Sequence changes in a minibinder designed against the enamine deaminase RidA

The target was the enamine deaminase RidA from Pseudomonadota.

Target sequence: MTKTVIYSPNVTRTKAPHAHAVRTGNLVFVSGCPAYFGEMQLAKGDFPAQMRQCLTNLKNILEEAGSSLEKVVKVNIFLDRRADFDEMNEIYREFFGNDSMQWPARTTVEARLPRKDFLLEIECVAEV

Starting binder sequence: GLSKPEEMVALLVRVYKSQDEPNPAKMLKAAEFMLRQYGYSKEERAEVMAALSKALAEIEAAQ

Here is the predicted structure of the unmutated complex.
Amino acid sequence: MTKTVIYSPNVTRTKAPHAHAVRTGNLVFVSGCPAYFGEMQLAKGDFPAQMRQCLTNLKNILEEAGSSLEKVVKVNIFLDRRADFDEMNEIYREFFGNDSMQWPARTTVEARLPRKDFLLEIECVAEV
Amino acid sequence: GLSKPEEMVALLVRVYKSQDEPNPAKMLKAAEFMLRQYGYSKEERAEVMAALSKALAEIEAAQ
């Protein structure tokens, strides 16, 4: 099996049994990123802060893997509250831009996340 | 995009107060890394870190 396990030194690493990402061939699969920073600090109740932190974590993991946000082909976003969808889109455009011909494919769903205070998680697939 | 330094200080203080076992040194280390990740200038980072350090010391002195 030829896969490369990726951990970014700039992204919080928990004890849960998953890598930050796995690279295989020309594709990078990034694990669902919660909005942790530092030693599992979290902006509880603050959706825009958590959204920005999740996207920043995703960006750092992609760069560690030899990729970038511009090379993302699929994004999956899991929201705790569907009411945050419009604010999610506003912040998402700050990271992915406003050119519709450059946007990755995307799925967004409301889901119960594995930890009480998570307002979202984001995962993605990118090319290298 | 980026929040103004004073808004970022307010956010980081809110995060600190919400922790079950807040630790000033760990919070300051986490904040410094976060500011670099976000791309704040050296001057902006110094401003935020100075204000945050003062705020955390005041919170701890009141405990």
């Amino acid at each position: 099996m030829t896969k490369t396990v990726i951990y970014s030194p700039n992204v919080t690493r928990t004890k849960a049994p998953h890598a930050h990402a796995v690279r295989t061939g020309n594709l990078v699969f990034v694990s669902g990123c919660p909005a942790y920073f530092g030693e599992m600090q979290l902006a509880k109740g603050d959706f825009p802060a958590q959204m920005r932190q999740c996207l920043t974590n995703l960006k750092n993991i992609l760069e560690e893997a030899g990729s970038s946000l511009e090379k993302v082909v699929k994004v999956n976003i899991f929201l705790d509250r569907r009411a945050d969808f419009d604010e999610m889109n506003e912040i998402y455009r700050e990271f992915f831009g406003n050119d519709s011909m450059q946007w990755p494919a995307r799925t967004t769903v409301e889901a119960r996340l594995p930890r009480k205070d998570f307002l979202l998680e984001i995962e993605c697939v990118a090319e290298v | 995009g980026l929040s103004k330094p004073e808004e970022m200080v307010a956010l980081l203080v809110r995060v600190y107060k919400s922790q079950d076992e807040p630790n000033p040194a760990k919070m300051l280390k986490a904040a410094e890394f976060m500011l670099r990740q976000y791309g704040y200038s050296k001057e902006e980072r110094a401003e935020v870190m100075a204000a945050l350090s003062k705020a955390l010391a005041e919170i701890e002195a009141a405990q």

All structures and binding outcomes described here were predicted by computation, and none was measured.

Variant 1 introduced L11F/R14L/V15A into the starting design, which served as the initial reference. In the binder's first helix, L11 had rested against target A49, R14 had formed a salt bridge with target D46, and V15 had nestled among target F37, Q41, L42 and A43. The variant ranked far lower and could not be placed reliably on the target. Shrinking V15 may have left a cavity while the phenylalanine crowded target A49, although these effects were not separated.

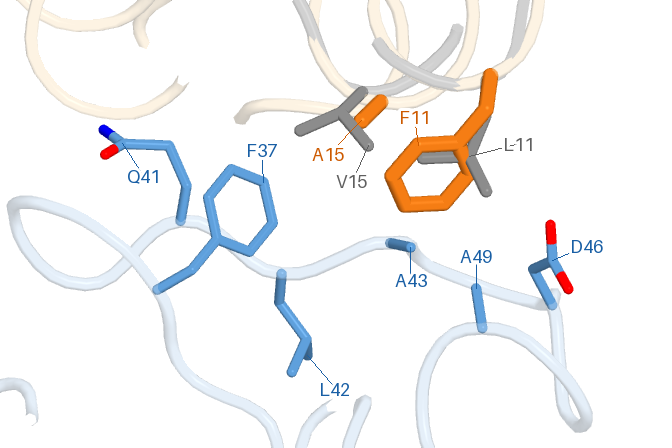
V15A and L11F near target F37, Q41, L42, A43, D46 and A49, with old side chains in gray, new ones in orange and target residues in blue. In every panel, a dashed line is a polar contact in that particular model; some don't hold up in repeat predictions, and the text doesn't count them.

Variant 2 carried G1I/F33R. Binder G1, at the chain's start, had grazed target R52 and E94, while F33 in the second helix had no stable partner. Predicted binding was improved, and this variant became the reference. I1 kept the same marginal contacts, and R33 brushed target P9. Such light contacts did not explain the gain.

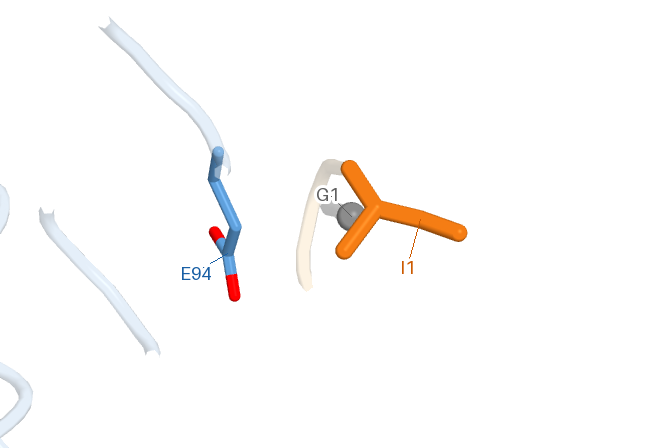
G1I beside target E94.

Variant 3 combined R14K/A30Y/Y38H. Binder R14 had paired with target D46; in the second helix, A30 had lain against target F37 and G38, and Y38 had hydrogen-bonded to target Q53 and touched T56. This was a much poorer predicted binder, with no dependable binding geometry. A tyrosine plausibly needed more room than the alanine's site offered, though the other changes may have contributed.

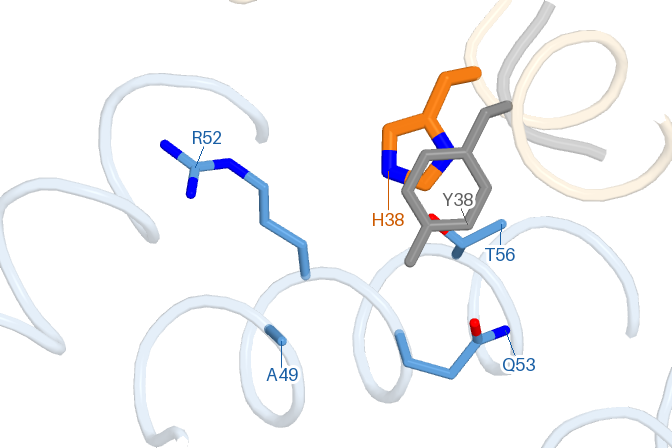
Y38H with target A49, R52, Q53 and T56.

In variant 4, the changes were P5E/K26I. Binder P5 had made no lasting target contact, whereas K26 had lain against target E39 and formed a salt bridge with it. The variant ranked higher and replaced the reference. E5 also stayed clear of the target, and I26 leaned on target E39 without the charge pairing. The salt bridge thus appeared dispensable; the gain may have come from nonpolar packing at position 26 or from an effect of E5 on the first helix.

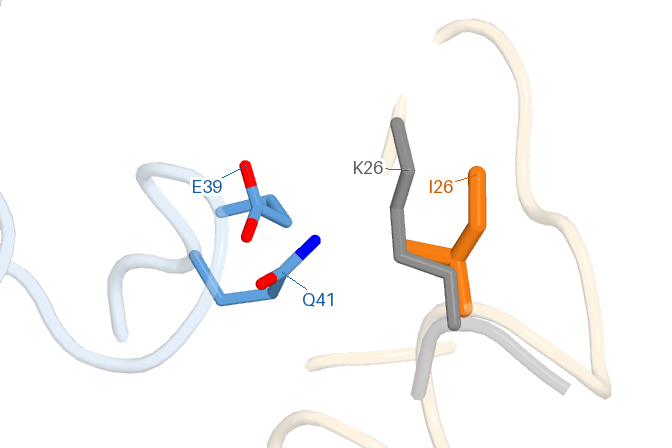
K26I beside target E39 and Q41.

Variant 5 introduced M27Y/R33T/Y38H. Binder M27 had contacted target F37, R33 had skimmed target P9 and E39, and Y38 had engaged target Q53 and T56. Predicted binding was greatly reduced. Y27 met target Q41 instead of F37, T33 had no stable partner, and H38 kept a hydrogen bond to target Q53 while touching R52 and T56. Binder Q19 gained a hydrogen bond to target Q41, but binder S18, I26 and A30 lost their respective interactions with target K44, E39 and F37. These losses suggested a shift of the binder along the target loop, perhaps forced by the tyrosine.

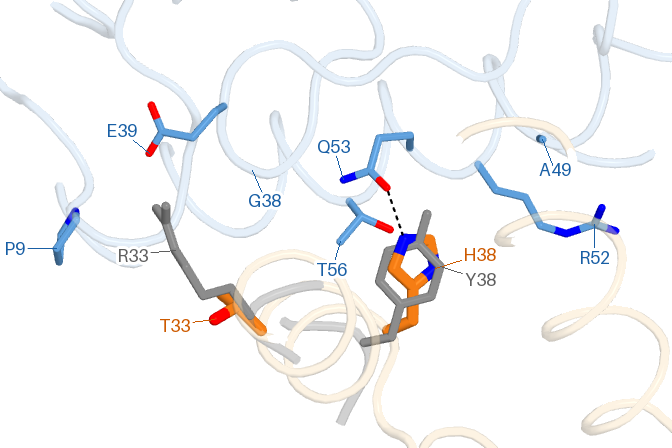
Y38H and R33T with target P9, G38, E39, A49, R52, Q53 and T56.

Variant 6 altered the first helix with L12M/S18W. Binder L12 had rested on target F37, and S18 had been joined to target K44 by a backbone hydrogen bond. The pair was expected to hurt binding severely. No trustworthy complex emerged, possibly because tryptophan blocked the close approach that a backbone hydrogen bond requires.

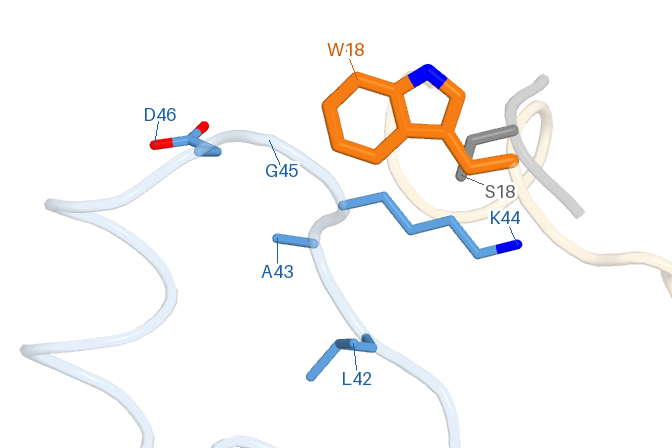
S18W with target L42, A43, K44, G45 and D46.

Variant 7 carried L12V/Q37K. Binder L12 had touched target F37, while binder Q37 had lain against target T56 and hydrogen-bonded to Q53, N57, N60 and the backbone of N10. The variant was far inferior by the score, and its placement was uncertain. Valine may have fallen short of target F37, and lysine may have brought an unpaired charge into a neutral polar site.

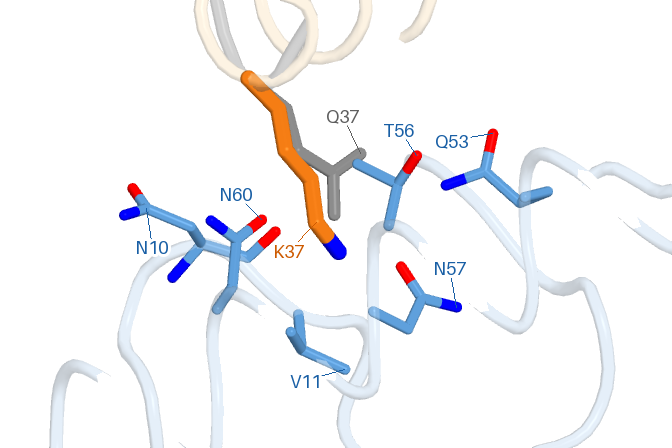
Q37K, overlaid on the reference pose, with target N10, V11, Q53, T56, N57 and N60.

In variant 8, S18A/A30R/Y38W replaced the binder residues that had met target K44, target F37, and target Q53 and T56, respectively. It ranked far below the reference, and no bound arrangement could be assigned with confidence. Arginine and tryptophan both added bulk where the proteins already touched, making crowding a likely cause.

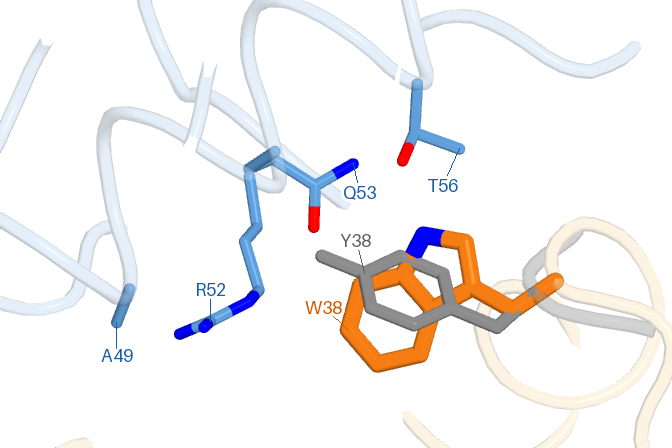
Y38W, overlaid on the reference pose, with target A49, R52, Q53 and T56.

Variant 9 combined L11V/D20L/A30G. Binder L11 had contacted target A49, D20 in the connecting loop had grazed target K44, and A30 had sat against target F37. Predicted binding was sharply reduced, leaving the complex ill defined. Valine and glycine both offer less packing surface and favor helices less than the residues they replaced, so fit and fold may both have suffered.

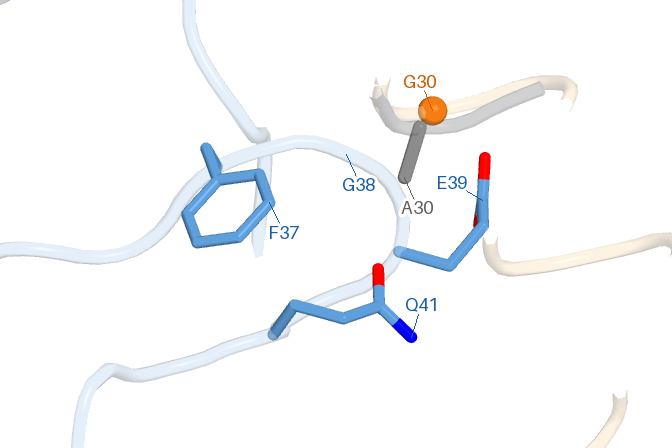
A30G, overlaid on the reference pose, with target F37, G38, E39 and Q41.

Variant 10 introduced I26Q/A30V on successive turns of the second helix, where I26 had touched target E39 and A30 target F37. The result was a far poorer predicted binder without a reliable docking position. Even valine may have been too wide at position 30, although the loss of the nonpolar isoleucine could also have mattered.

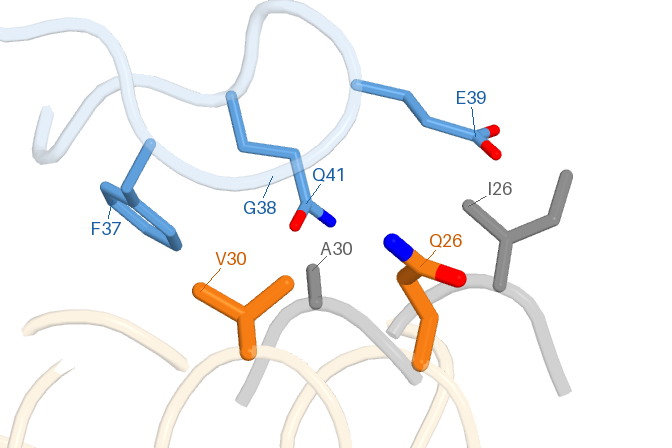
A30V and I26Q with target F37, G38, E39 and Q41.

Variant 11 carried V15I/M34L. Binder V15 had fitted among target F37, Q41, L42 and A43, and M34 had also met target F37. The variant ranked much lower. I15 retained these partners except target Q41, and L34 still reached target F37. So small a difference in contacts did not account for the size of the drop, which hinted that exact shape mattered here as well as hydrophobicity.

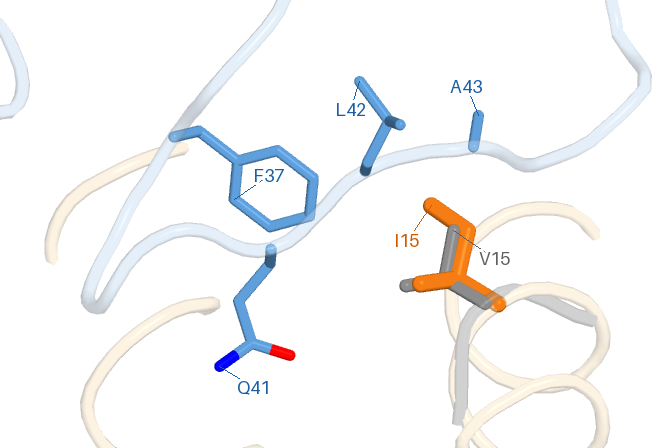
V15I among target F37, Q41, L42 and A43.

In variant 12, the changes were A30Y/Q37T. Binder A30 had adjoined target F37, and binder Q37 had hydrogen-bonded to target N10, Q53, N57 and N60. Together they were expected to hurt binding greatly, and the binder's position was unresolved. Tyrosine may again have collided with the target loop, while the short, branched threonine may have suited the helix poorly.

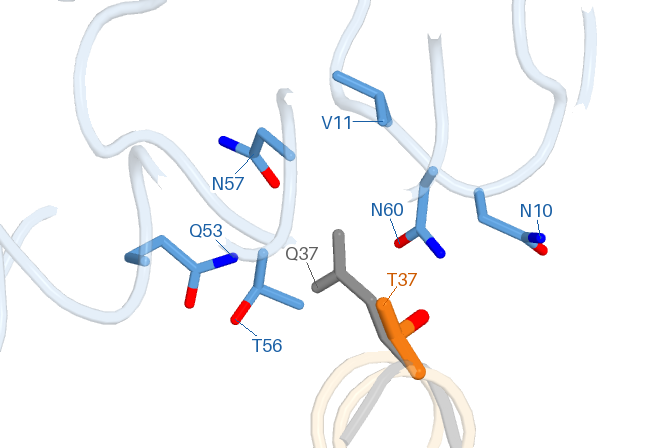
Q37T, overlaid on the reference pose, with target N10, V11, Q53, T56, N57 and N60.

Variant 13 combined Q19S/A30P. Binder Q19, in the loop, had lightly contacted target Q41 and L42, and A30 had rested on target F37. By the score, this variant was greatly inferior, and it yielded no credible complex. Proline lacks the backbone amide hydrogen needed within a helix and probably distorted the second helix at the interface.

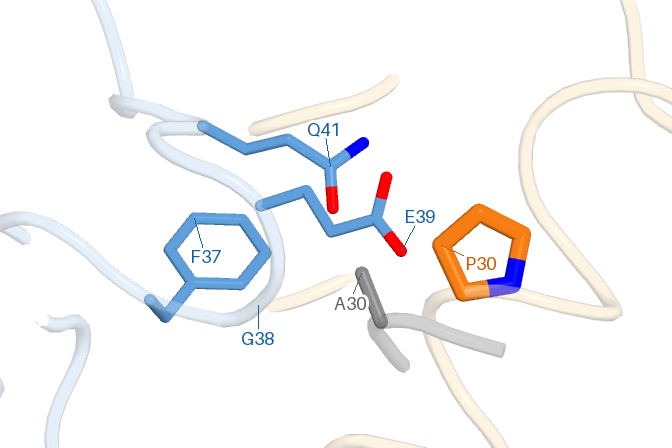
A30P with target F37, G38, E39 and Q41.

Variant 14 introduced I26L/A30K at the binder positions that had faced target E39 and F37, respectively. It ranked far lower, with no well-supported placement. The long, charged lysine was the likelier cause, consistent with a tight site beside an aromatic ring, but it was not tested alone.

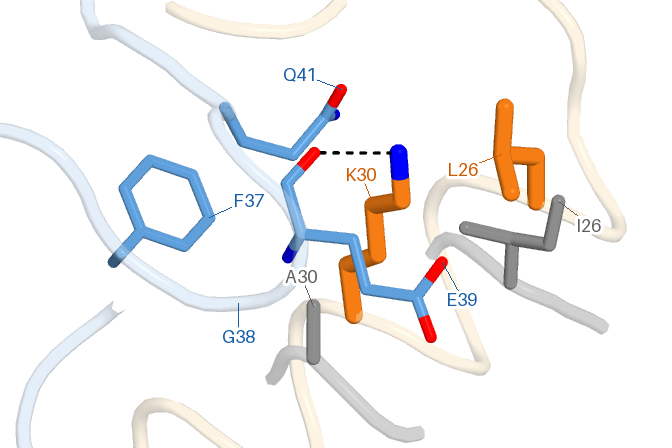
A30K and I26L with target F37, G38, E39 and Q41.

Variant 15 carried R14N/Q37L/Y38Q. Binder R14 had formed the salt bridge with target D46, Q37 had hydrogen-bonded to target N10, Q53, N57 and N60, and Y38 had engaged target Q53 and T56. This was a better predicted binder and became the reference. N14 had no persistent contact, L37 lay against target N10, and Q38 preserved both the hydrogen bond to target Q53 and the contact with T56. Elsewhere, binder Q19 gained a hydrogen bond to target Q41, M27 reached that same residue, and R33 hydrogen-bonded to target N10. The binder may have settled into a closer fit that outweighed the lost polar interactions, which often contribute little when water competes for them.

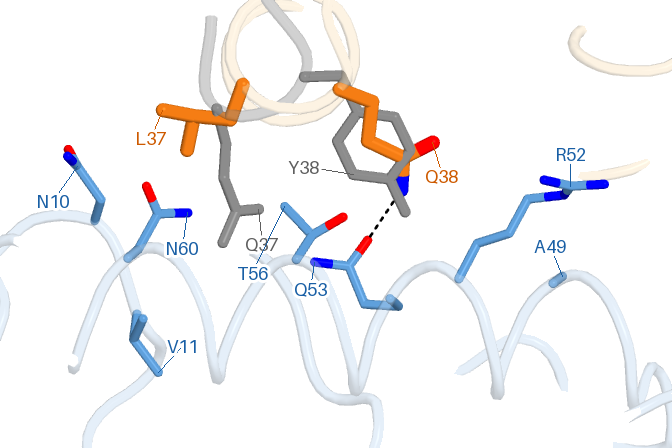
Q37L and Y38Q with target N10, V11, A49, R52, Q53, T56 and N60.

In variant 16, the changes were L12V/R33I. Binder L12 had contacted target F37, and R33 had hydrogen-bonded to target N10 and the backbone of P9. Predicted binding was strongly reduced, and the bound geometry was uncertain. An isoleucine side chain cannot donate those hydrogen bonds, and valine may have loosened the packing around target F37, as suggested for variant 7.

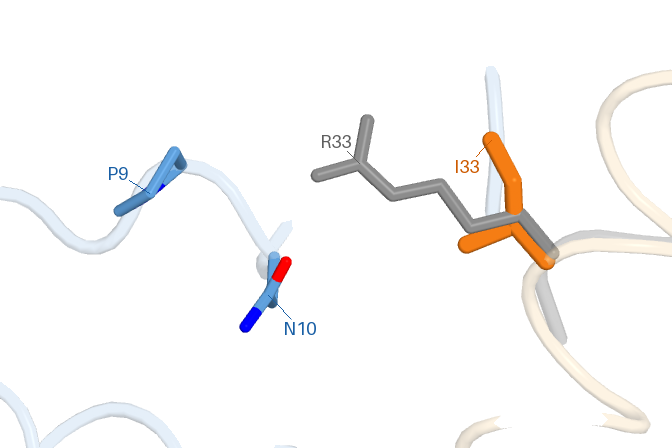
R33I, overlaid on the reference pose, with target P9 and N10.

The best design overall was variant 15, which carried G1I/P5E/R14N/K26I/F33R/Q37L/Y38Q relative to the start. It ranked far higher than the starting design, and its interface was predicted with confidence.

Final binder sequence: ILSKEEEMVALLVNVYKSQDEPNPAIMLKAAERMLRLQGYSKEERAEVMAALSKALAEIEAAQ

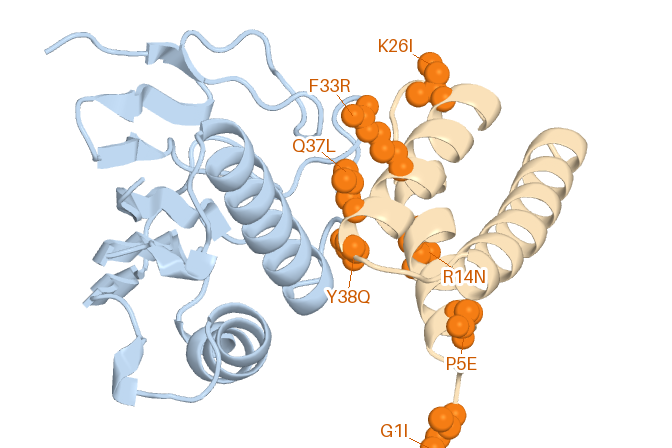
The final complex, with the target in pale blue, the binder in pale orange and side chains that differ from the start as orange spheres.

Taken together, the predictions favored a closely fitted nonpolar cradle for target F37, built from binder L12, V15, M27, A30 and M34. It was flanked by nonpolar L11 against target A49 and I26 against target E39. Around this core, they favored a small residue at binder position 18 for the backbone hydrogen bond to target K44, glutamines at 19 and 38 for target Q41 and Q53, and arginine at 33 for target P9 and N10, with leucine at 37 alongside. The salt bridges to target E39 and D46 were not required for better predicted binding.

The predictions disfavored variants that reshaped the cradle, even conservatively. Every variant that replaced binder A30, whether with a larger residue, glycine or proline, ranked far lower, as did those that altered L11, S18 or R33. Because changes were always made in groups, these preferences for individual positions remained inferences. They pointed toward keeping the side chains around target F37 intact, avoiding added bulk or helix-breaking residues there, and seeking improved predicted binding at the edges of the interface.